Engineer: The surface this antibody Fv covers is a helix, the loop after it and the neighbouring strands of a DUF1659 domain-containing protein from Candidatus Epulonipiscium sp.

Target: MALVTNVTGTKLNLKFQDGDKSISKTYGNIKADATDQNIYDVAKNIASLSEKAVESVKKIVETELAEV

Starting design: VH: EVQLVESGGGLVQPGGSLRLSCAASGFSISSYNMHWVRQAPGKGLEWVGWIGAGLGFTDYADSVKGRFTISADTSKNTAYLQMNSLRAEDTAVYYCARGFKKNAYWGQGTLVTVSS VL: DIQMTQSPSSLSASVGDRVTITCRASQDISKLLAWYQQKPGKAPKLLIYSADSLKSGVPSRFSGSGSGTDFTLTISSLQPEDFATYYCQQGYSYPFTFGQGTKVEIK

Co-folded model of the target and the binder:
């Protein structure tokens, strides 16, 4: 038997700098076939409407391990 | 105390170049989106572009895209507007601003005159 | 681009008068609307953000209202230092755009 990996979710995380600390926001409903460039463009659009600068952009991929 | 001080304005011929500086104090420019806004003599306000200094996100108004570049040097706590291929219609007072909401602050502006 | 139209273009009023300036957006911008005051030779100063939130340090005689496309700036009792031009600005989508301005003159 072999393990397989199934993507079950993709999320976008933005970290905003707020003085000496950071504030994180996570956005769901990212399509499984979205390219990294598509996701980064969404992050740029979100960042553009904020006063606070974004210090990092992360893609979060959730996967399920299963035996076949 | 939050301050923004623009500098580098002056008289330049059409087709010339000029770099404006926006020196910040009282906050780190890495924490806020920074904007450039201009006002032609006797006219209203026109947004020019923005920078998020952390990741270097930028965008520009169509009227300046391809000619103007916004950058930042976080070690000097300063944002820059590089203006190339200047035209008479670029004549304006140029302001830098921190945000547009509760944390908004504007500099005093620096005059750029594009004339033969 | 979202067009912002202010009314009136100018007005004259006496100290103590109630002054109302309106701003209309060409599309729904929710409450993402700011009001600025600009005096001759000075940078714009933020008065109101998010349509109705008063910026810290701004006198309470200034107020804002509206949502969607129609917005109002009110000065409840005009003071001599309120001689200025007032601009609305949408922060809903790029390019951020400003109204053409309303010049308020004190009689």
């Amino acid at each position: 038997m072999a393990l397989v990996t199934n993507v079950t979710g993709t999320k976008l995380n933005l970290k905003f700098q707020d003085g000496d600390k950071s504030i994180s926001k996570t956005y769901g409903n990212i399509k499984a076939d979205a390219t990294d460039q598509n996701i980064y463009d969404v992050a740029k659009n979100i960042a553009s409407l904020s006063e606070k600068a974004v210090e990092s952009v992360k893609k979060i991929v959730e996967t399920e391990l299963a035996e076949v | 105390e939050v301050q923004l001080v623009e500098s580098g304005g002056g008289l330049v011929q059409p087709g010339g170049s000029l770099r404006l500086s926006c020196a910040a104090s009282g906050f780190s420019i890495s924490s806020y989106n920074m904007h450039w806004v201009r006002q032609a003599p006797g006219k209203g306000l026109e947004w020019v572009g923005w920078i998020g200094a952390g990741l270097g996100f930028t965008d520009y108004a169509d009227s300046v895209k391809g000619r103007f570049t916004i950058s930042a040097d976080t070690s000097k706590n300063t944002a820059y507007l590089q203006m190339n291929s200047l035209r008479a219609e670029d004549t304006a007072v140029y302001y830098c601003a921190r945000g547009f909401k509760k944390n908004a602050y504007w500099g005093q502006g620096t005059l750029v005159t594009v004339s033969s | 681009d979202i067009q912002m139209t202010q009314s009136p273009s100018s007005l004259s009023a006496s100290v103590g008068d109630r002054v109302t300036i309106t701003c209309r957006a060409s599309q729904d911008i929710s409450k993402l609307l700011a009001w600025y005051q600009q005096k001759p030779g000075k940078a714009p100063k933020l008065l109101i953000y998010s349509a109705d939130s008063l910026k810290s340090g701004v006198p309470s005689r200034f107020s804002g209202s509206g949502s969607g496309t129609d917005f109002t700036l009110t000065i409840s009792s005009l003071q001599p230092e309120d001689f200025a031009t007032y601009y609305c600005q949408q922060g809903y989508s790029y390019p951020f755009t400003f109204g053409q301005g309303t010049k308020v003159e004190i009689k």

Analyst: Every structure and binding effect here comes from prediction, not measurement. Numbering is sequential along each chain. Binder residues are marked heavy or light; the rest are the target's.

Engineer: The first round is heavy S30Y/Y32P/G54I/N103G. What happens?

Analyst: The modelled interaction gets much weaker. Originally, heavy Y32 hydrogen-bonds to K52, and heavy N103 to E51. Proline and glycine cannot make those side-chain bonds, which may matter, but the variant has no reliable pose to inspect.

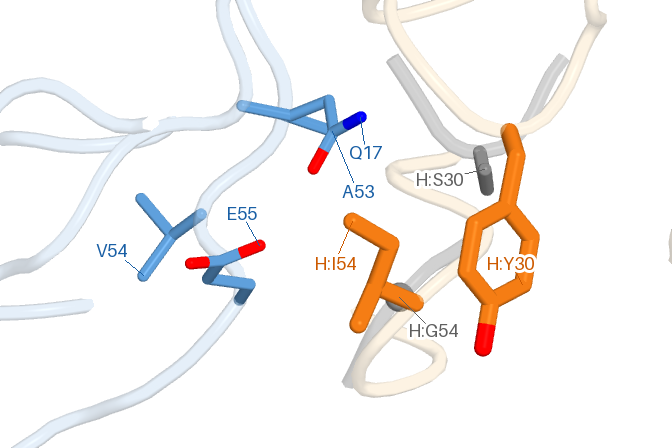
Heavy G54I/S30Y near Q17, A53, V54 and E55, with old side chains gray, new ones orange and target residues blue. In every panel, a dashed line is a polar contact in that particular model; the description keeps to bonds found in a majority of the models.

Engineer: And heavy N33L/F57D/N103M with light F96Y?

Analyst: That is predicted to weaken binding greatly. Heavy N33 normally hydrogen-bonds to the backbone of A47 and S50, while heavy F57 rests against Y40, K44 and A47. Leucine lacks the bonding group and aspartate the broad nonpolar face, though the new pose is too uncertain to assign blame.

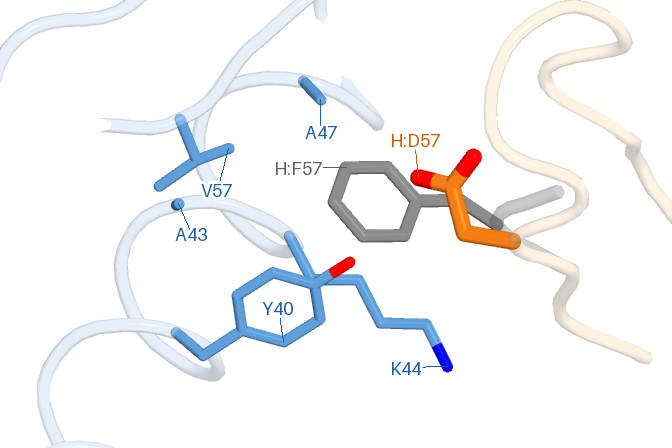
Heavy F57D, laid onto the earlier pose, beside Y40, K44 and A47.

Engineer: What about heavy S30R/Y32H with light S93G/Y94M?

Analyst: Predicted binding weakens. Heavy H32 loses the tyrosine's bond to K52, and light M94 lies against K44 and S48 but no longer bonds to the S48 backbone. Three hydrogen bonds from the heavy backbone to E51 also disappear, plausibly outweighing the added packing.

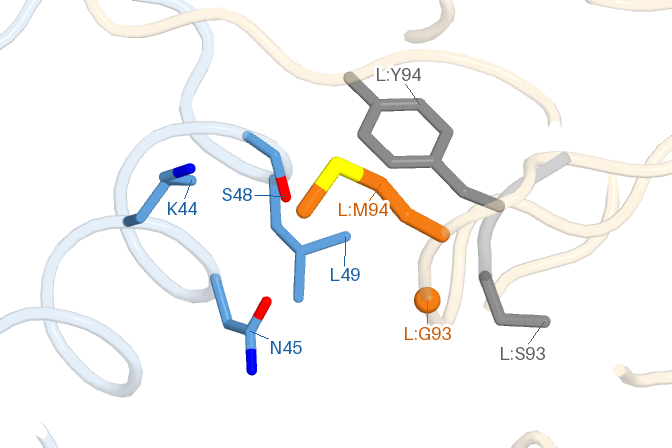
Light S93G/Y94M near K44, S48 and L49.

Engineer: How does heavy Y32T/F57I/G99A/F100A fare?

Analyst: The modelled interaction is far weaker, with no dependable pose. The aromatic rings that met K52 and the helix are removed, a possible cause. Heavy F100 bonded to E51 through its backbone, so the cost of losing that ring is unclear.

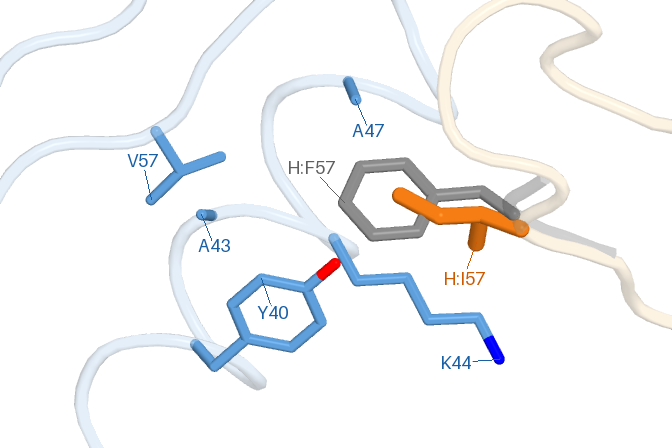
Heavy F57I, superimposed on the earlier pose, near Y40, K44 and A47.

Engineer: And heavy A104Y alone?

Analyst: It is predicted to weaken binding. The alanine only grazes E51. A tyrosine may crowd that spot, though its placement is uncertain.

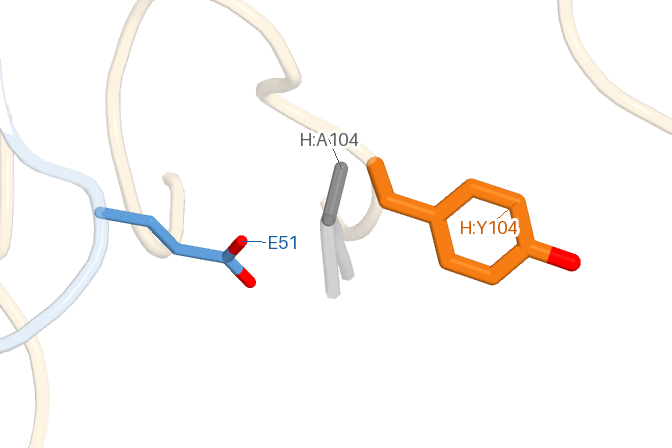
Heavy A104Y beside E51.

Engineer: Next comes heavy I29V/F57W/N103H/A104G.

Analyst: The modelled interaction gets stronger, making this the current lead. Heavy W57 keeps the phenylalanine's contacts, extends to A43, V54 and V57, and hydrogen-bonds to Y40, as suits a larger ring with an NH donor. Heavy H103 preserves the contacts with E51, which gains bonds from the backbones of heavy G104 and K102. Heavy V29 has no consistent contact. Either gain could help, but no swap is isolated.

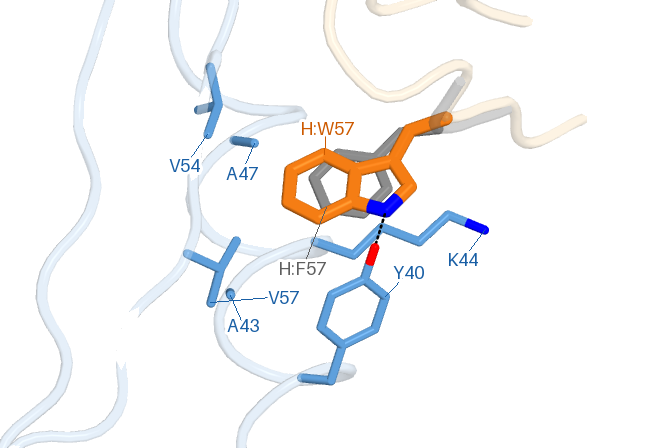
Heavy F57W among Y40, A43, K44, A47, V54 and V57.

Engineer: From that lead, what do heavy N33Y/W57F/D59Y and light S93V do?

Analyst: They weaken predicted binding sharply and leave no trustworthy pose. Phenylalanine gives up the tryptophan's reach and donor, and tyrosine may be too bulky where heavy N33 meets the target backbone.

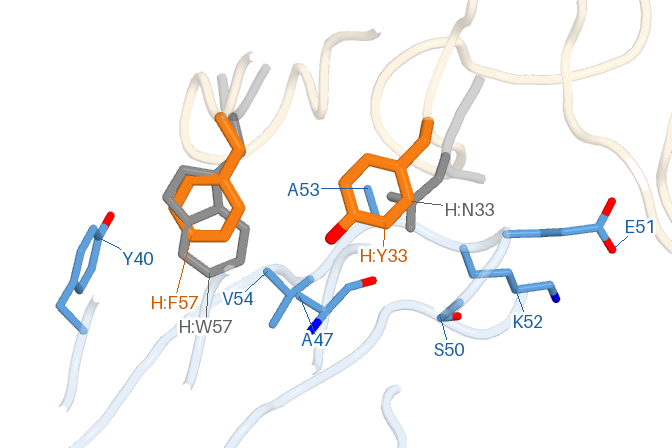
Heavy N33Y/W57F near Y40, A47, S50 and E51.

Engineer: What about light Y94S?

Analyst: It is predicted to strengthen binding and joins the current lead. The tyrosine's original contact with S48 has already lapsed, and serine makes no steady contact either. Light F96 now packs against S48, so removing an idle ring may let its neighbour settle closer.

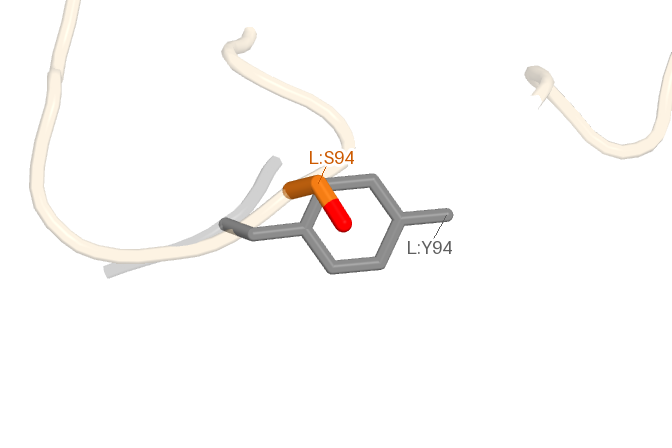
Light Y94S, with no target residue near enough to draw.

Engineer: And heavy W50F/G54A?

Analyst: Much weaker binding is predicted. Heavy W50 spans K44, A47 and S48, whereas phenylalanine reaches only S48. Heavy A54 picks up E55, but heavy T58 loses its backbone bond to K44 and light F96 leaves L49. The pair seems to loosen the hold on the helix.

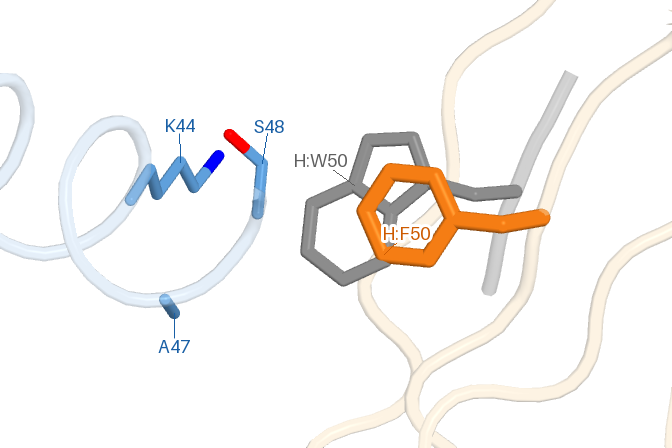
Heavy W50F beside K44, A47 and S48.

Engineer: How about heavy W57E with light G91I?

Analyst: The modelled interaction weakens greatly. Of the tryptophan's broad footprint, glutamate retains only packing against K44, suggesting that a small charged group suits this patch poorly. Light residue 91 merely brushes L49 either way.

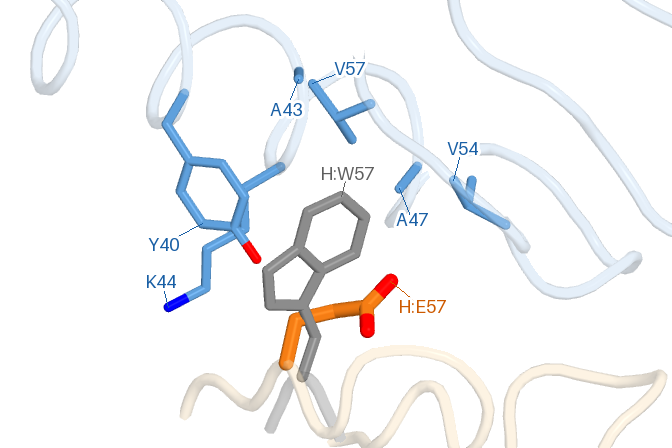
Heavy W57E near Y40, K44, V54 and V57.

Engineer: Then heavy R98A with light G91L?

Analyst: Binding is predicted to weaken. Both original residues hardly touch the target, yet heavy F100 and G104 lose their backbone bonds to E51, and heavy W50 loses K44. The effect looks indirect, perhaps through the shape of heavy CDR3.

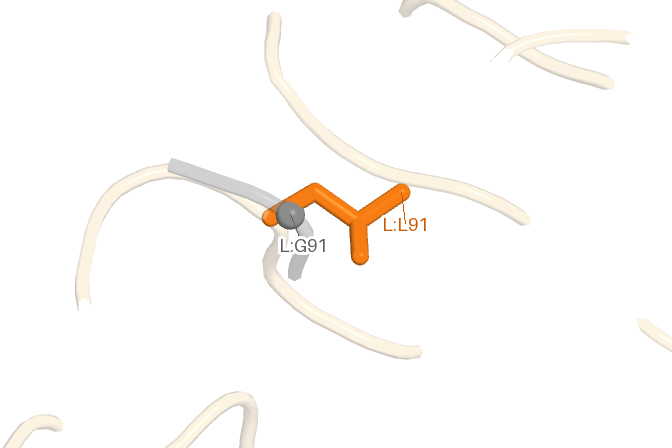
Light G91L, with no target residue within drawing distance.

Engineer: What does heavy W57Y/H103I give?

Analyst: A far weaker modelled interaction. Tyrosine offers the helix a smaller ring, and isoleucine puts a branched, nonpolar group beside E51. Either might hurt, but without a credible pose the contacts cannot say.

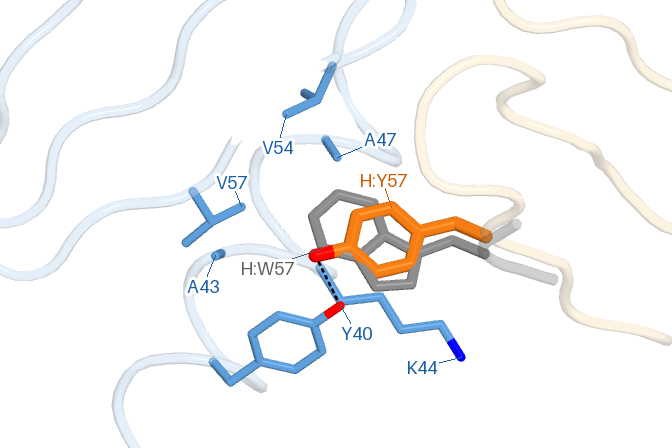
Heavy W57Y near Y40, K44, A47 and V54.

Engineer: And heavy S30R with light S94L?

Analyst: Predicted binding strengthens, and both swaps enter the current lead. Light L94 packs against S48, taking over from light F96, and heavy D59 gains a salt bridge to K44. Heavy R30, like the serine, only skims Q17 and A53. Leucine has the more visible role, but their contributions are not separated.

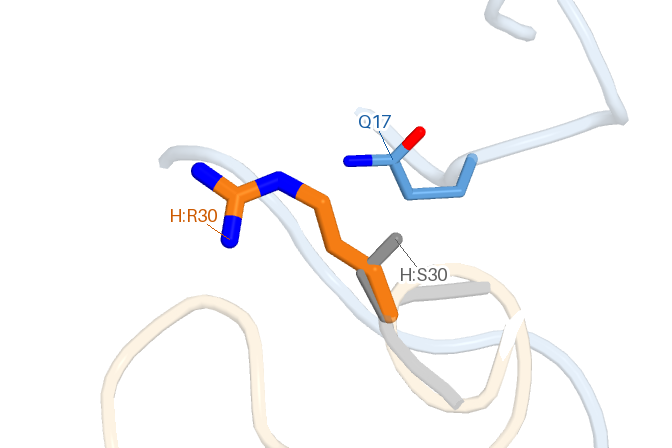
Heavy S30R beside Q17.

Engineer: What follows from heavy L55Y/D59Y/R98N with light S93V?

Analyst: The modelled interaction gets weaker. Heavy Y55 trades E55 for packing against Y40, S56 and V57, plus a bond to the V57 backbone. However, heavy Y59 forfeits the salt bridge, and packing is lost between heavy W50 and K44 and between heavy H103 and E51. The new contacts apparently do not compensate.

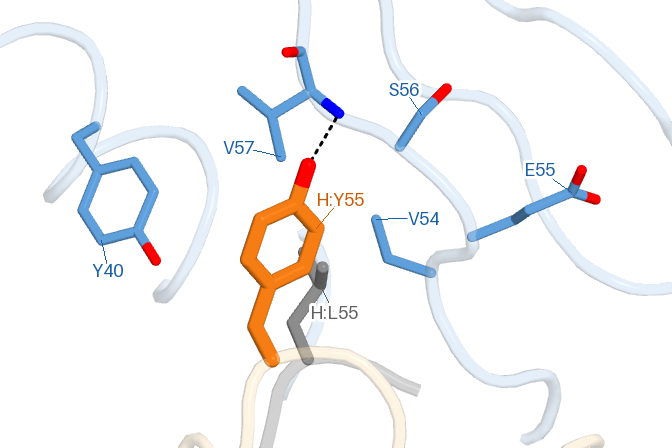
Heavy L55Y near Y40, E55, S56 and V57.

Engineer: What about heavy H103N by itself?

Analyst: Predicted binding is essentially unchanged, so the current lead keeps histidine. Both residues bond to E51 through their backbone. Histidine's packing there gives way to asparagine's side-chain hydrogen bond, seemingly an even trade.

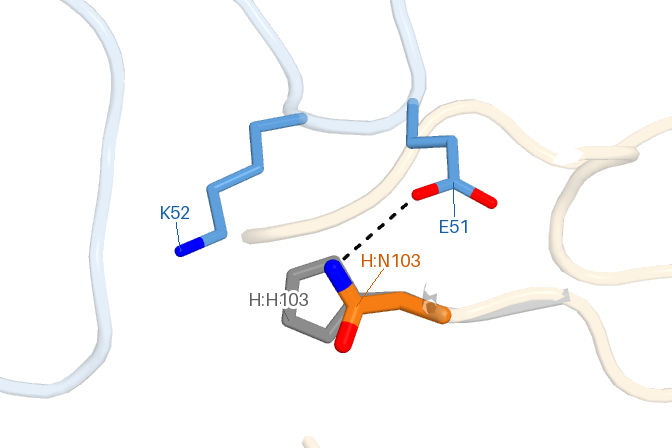
Heavy H103N beside E51 and K52.

Engineer: And heavy W57K/D59W?

Analyst: That round is predicted to weaken binding severely. Neither new residue holds a contact, so the tryptophan's packing and the salt bridge both vanish. Heavy W50 and T58 also let go of K44. Lysine may be unwelcome near that positive charge, and a tryptophan two positions along does not fill the gap.

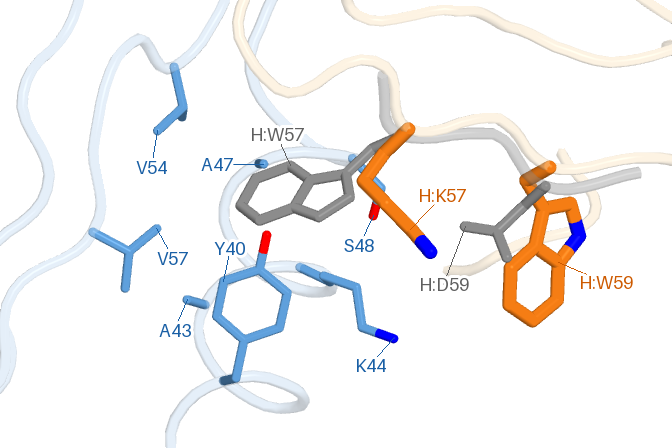
Heavy W57K/D59W near Y40, K44, A47 and S48.

Engineer: Which design comes out best overall?

Analyst: The one carrying heavy I29V/S30R/F57W/N103H/A104G and light Y94L. Its modelled interaction is far stronger than the starting design's, and its interface is confidently predicted.

Final design: VH: EVQLVESGGGLVQPGGSLRLSCAASGFSVRSYNMHWVRQAPGKGLEWVGWIGAGLGWTDYADSVKGRFTISADTSKNTAYLQMNSLRAEDTAVYYCARGFKKHGYWGQGTLVTVSS VL: DIQMTQSPSSLSASVGDRVTITCRASQDISKLLAWYQQKPGKAPKLLIYSADSLKSGVPSRFSGSGSGTDFTLTISSLQPEDFATYYCQQGYSLPFTFGQGTKVEIK

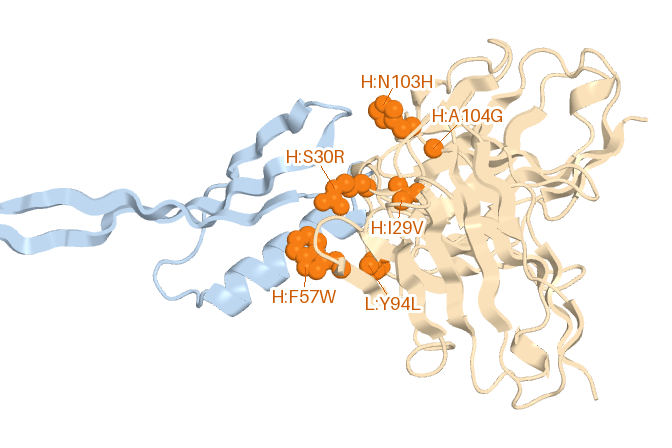
The final complex, with the target pale blue, the binder pale orange and side chains changed from the start as orange spheres.

Engineer: So what does this target want from a binder?

Analyst: Over the helix, the predictions favor large aromatic surfaces: tryptophan at heavy 57, reaching from Y40 to V54 and V57, and another at heavy 50. They also favor aspartate at heavy 59 opposite K44, leucine at light 94 against S48 and phenylalanine at light 96 against L49.

At the target loop, they favor hydrogen bonds, with compact, polar heavy N33 meeting the target backbone and the heavy CDR3 backbone gathered around E51. Tyrosine suits heavy 32 beside K52, glycine suits heavy 104, and heavy 103 accepts histidine or asparagine.

They argue against bulk at heavy 104 and, on evidence from combined swaps only, against smaller or charged residues at heavy 57, a smaller ring at heavy 50, larger residues at heavy 33, and new contacts that come at the expense of those with K44 or E51.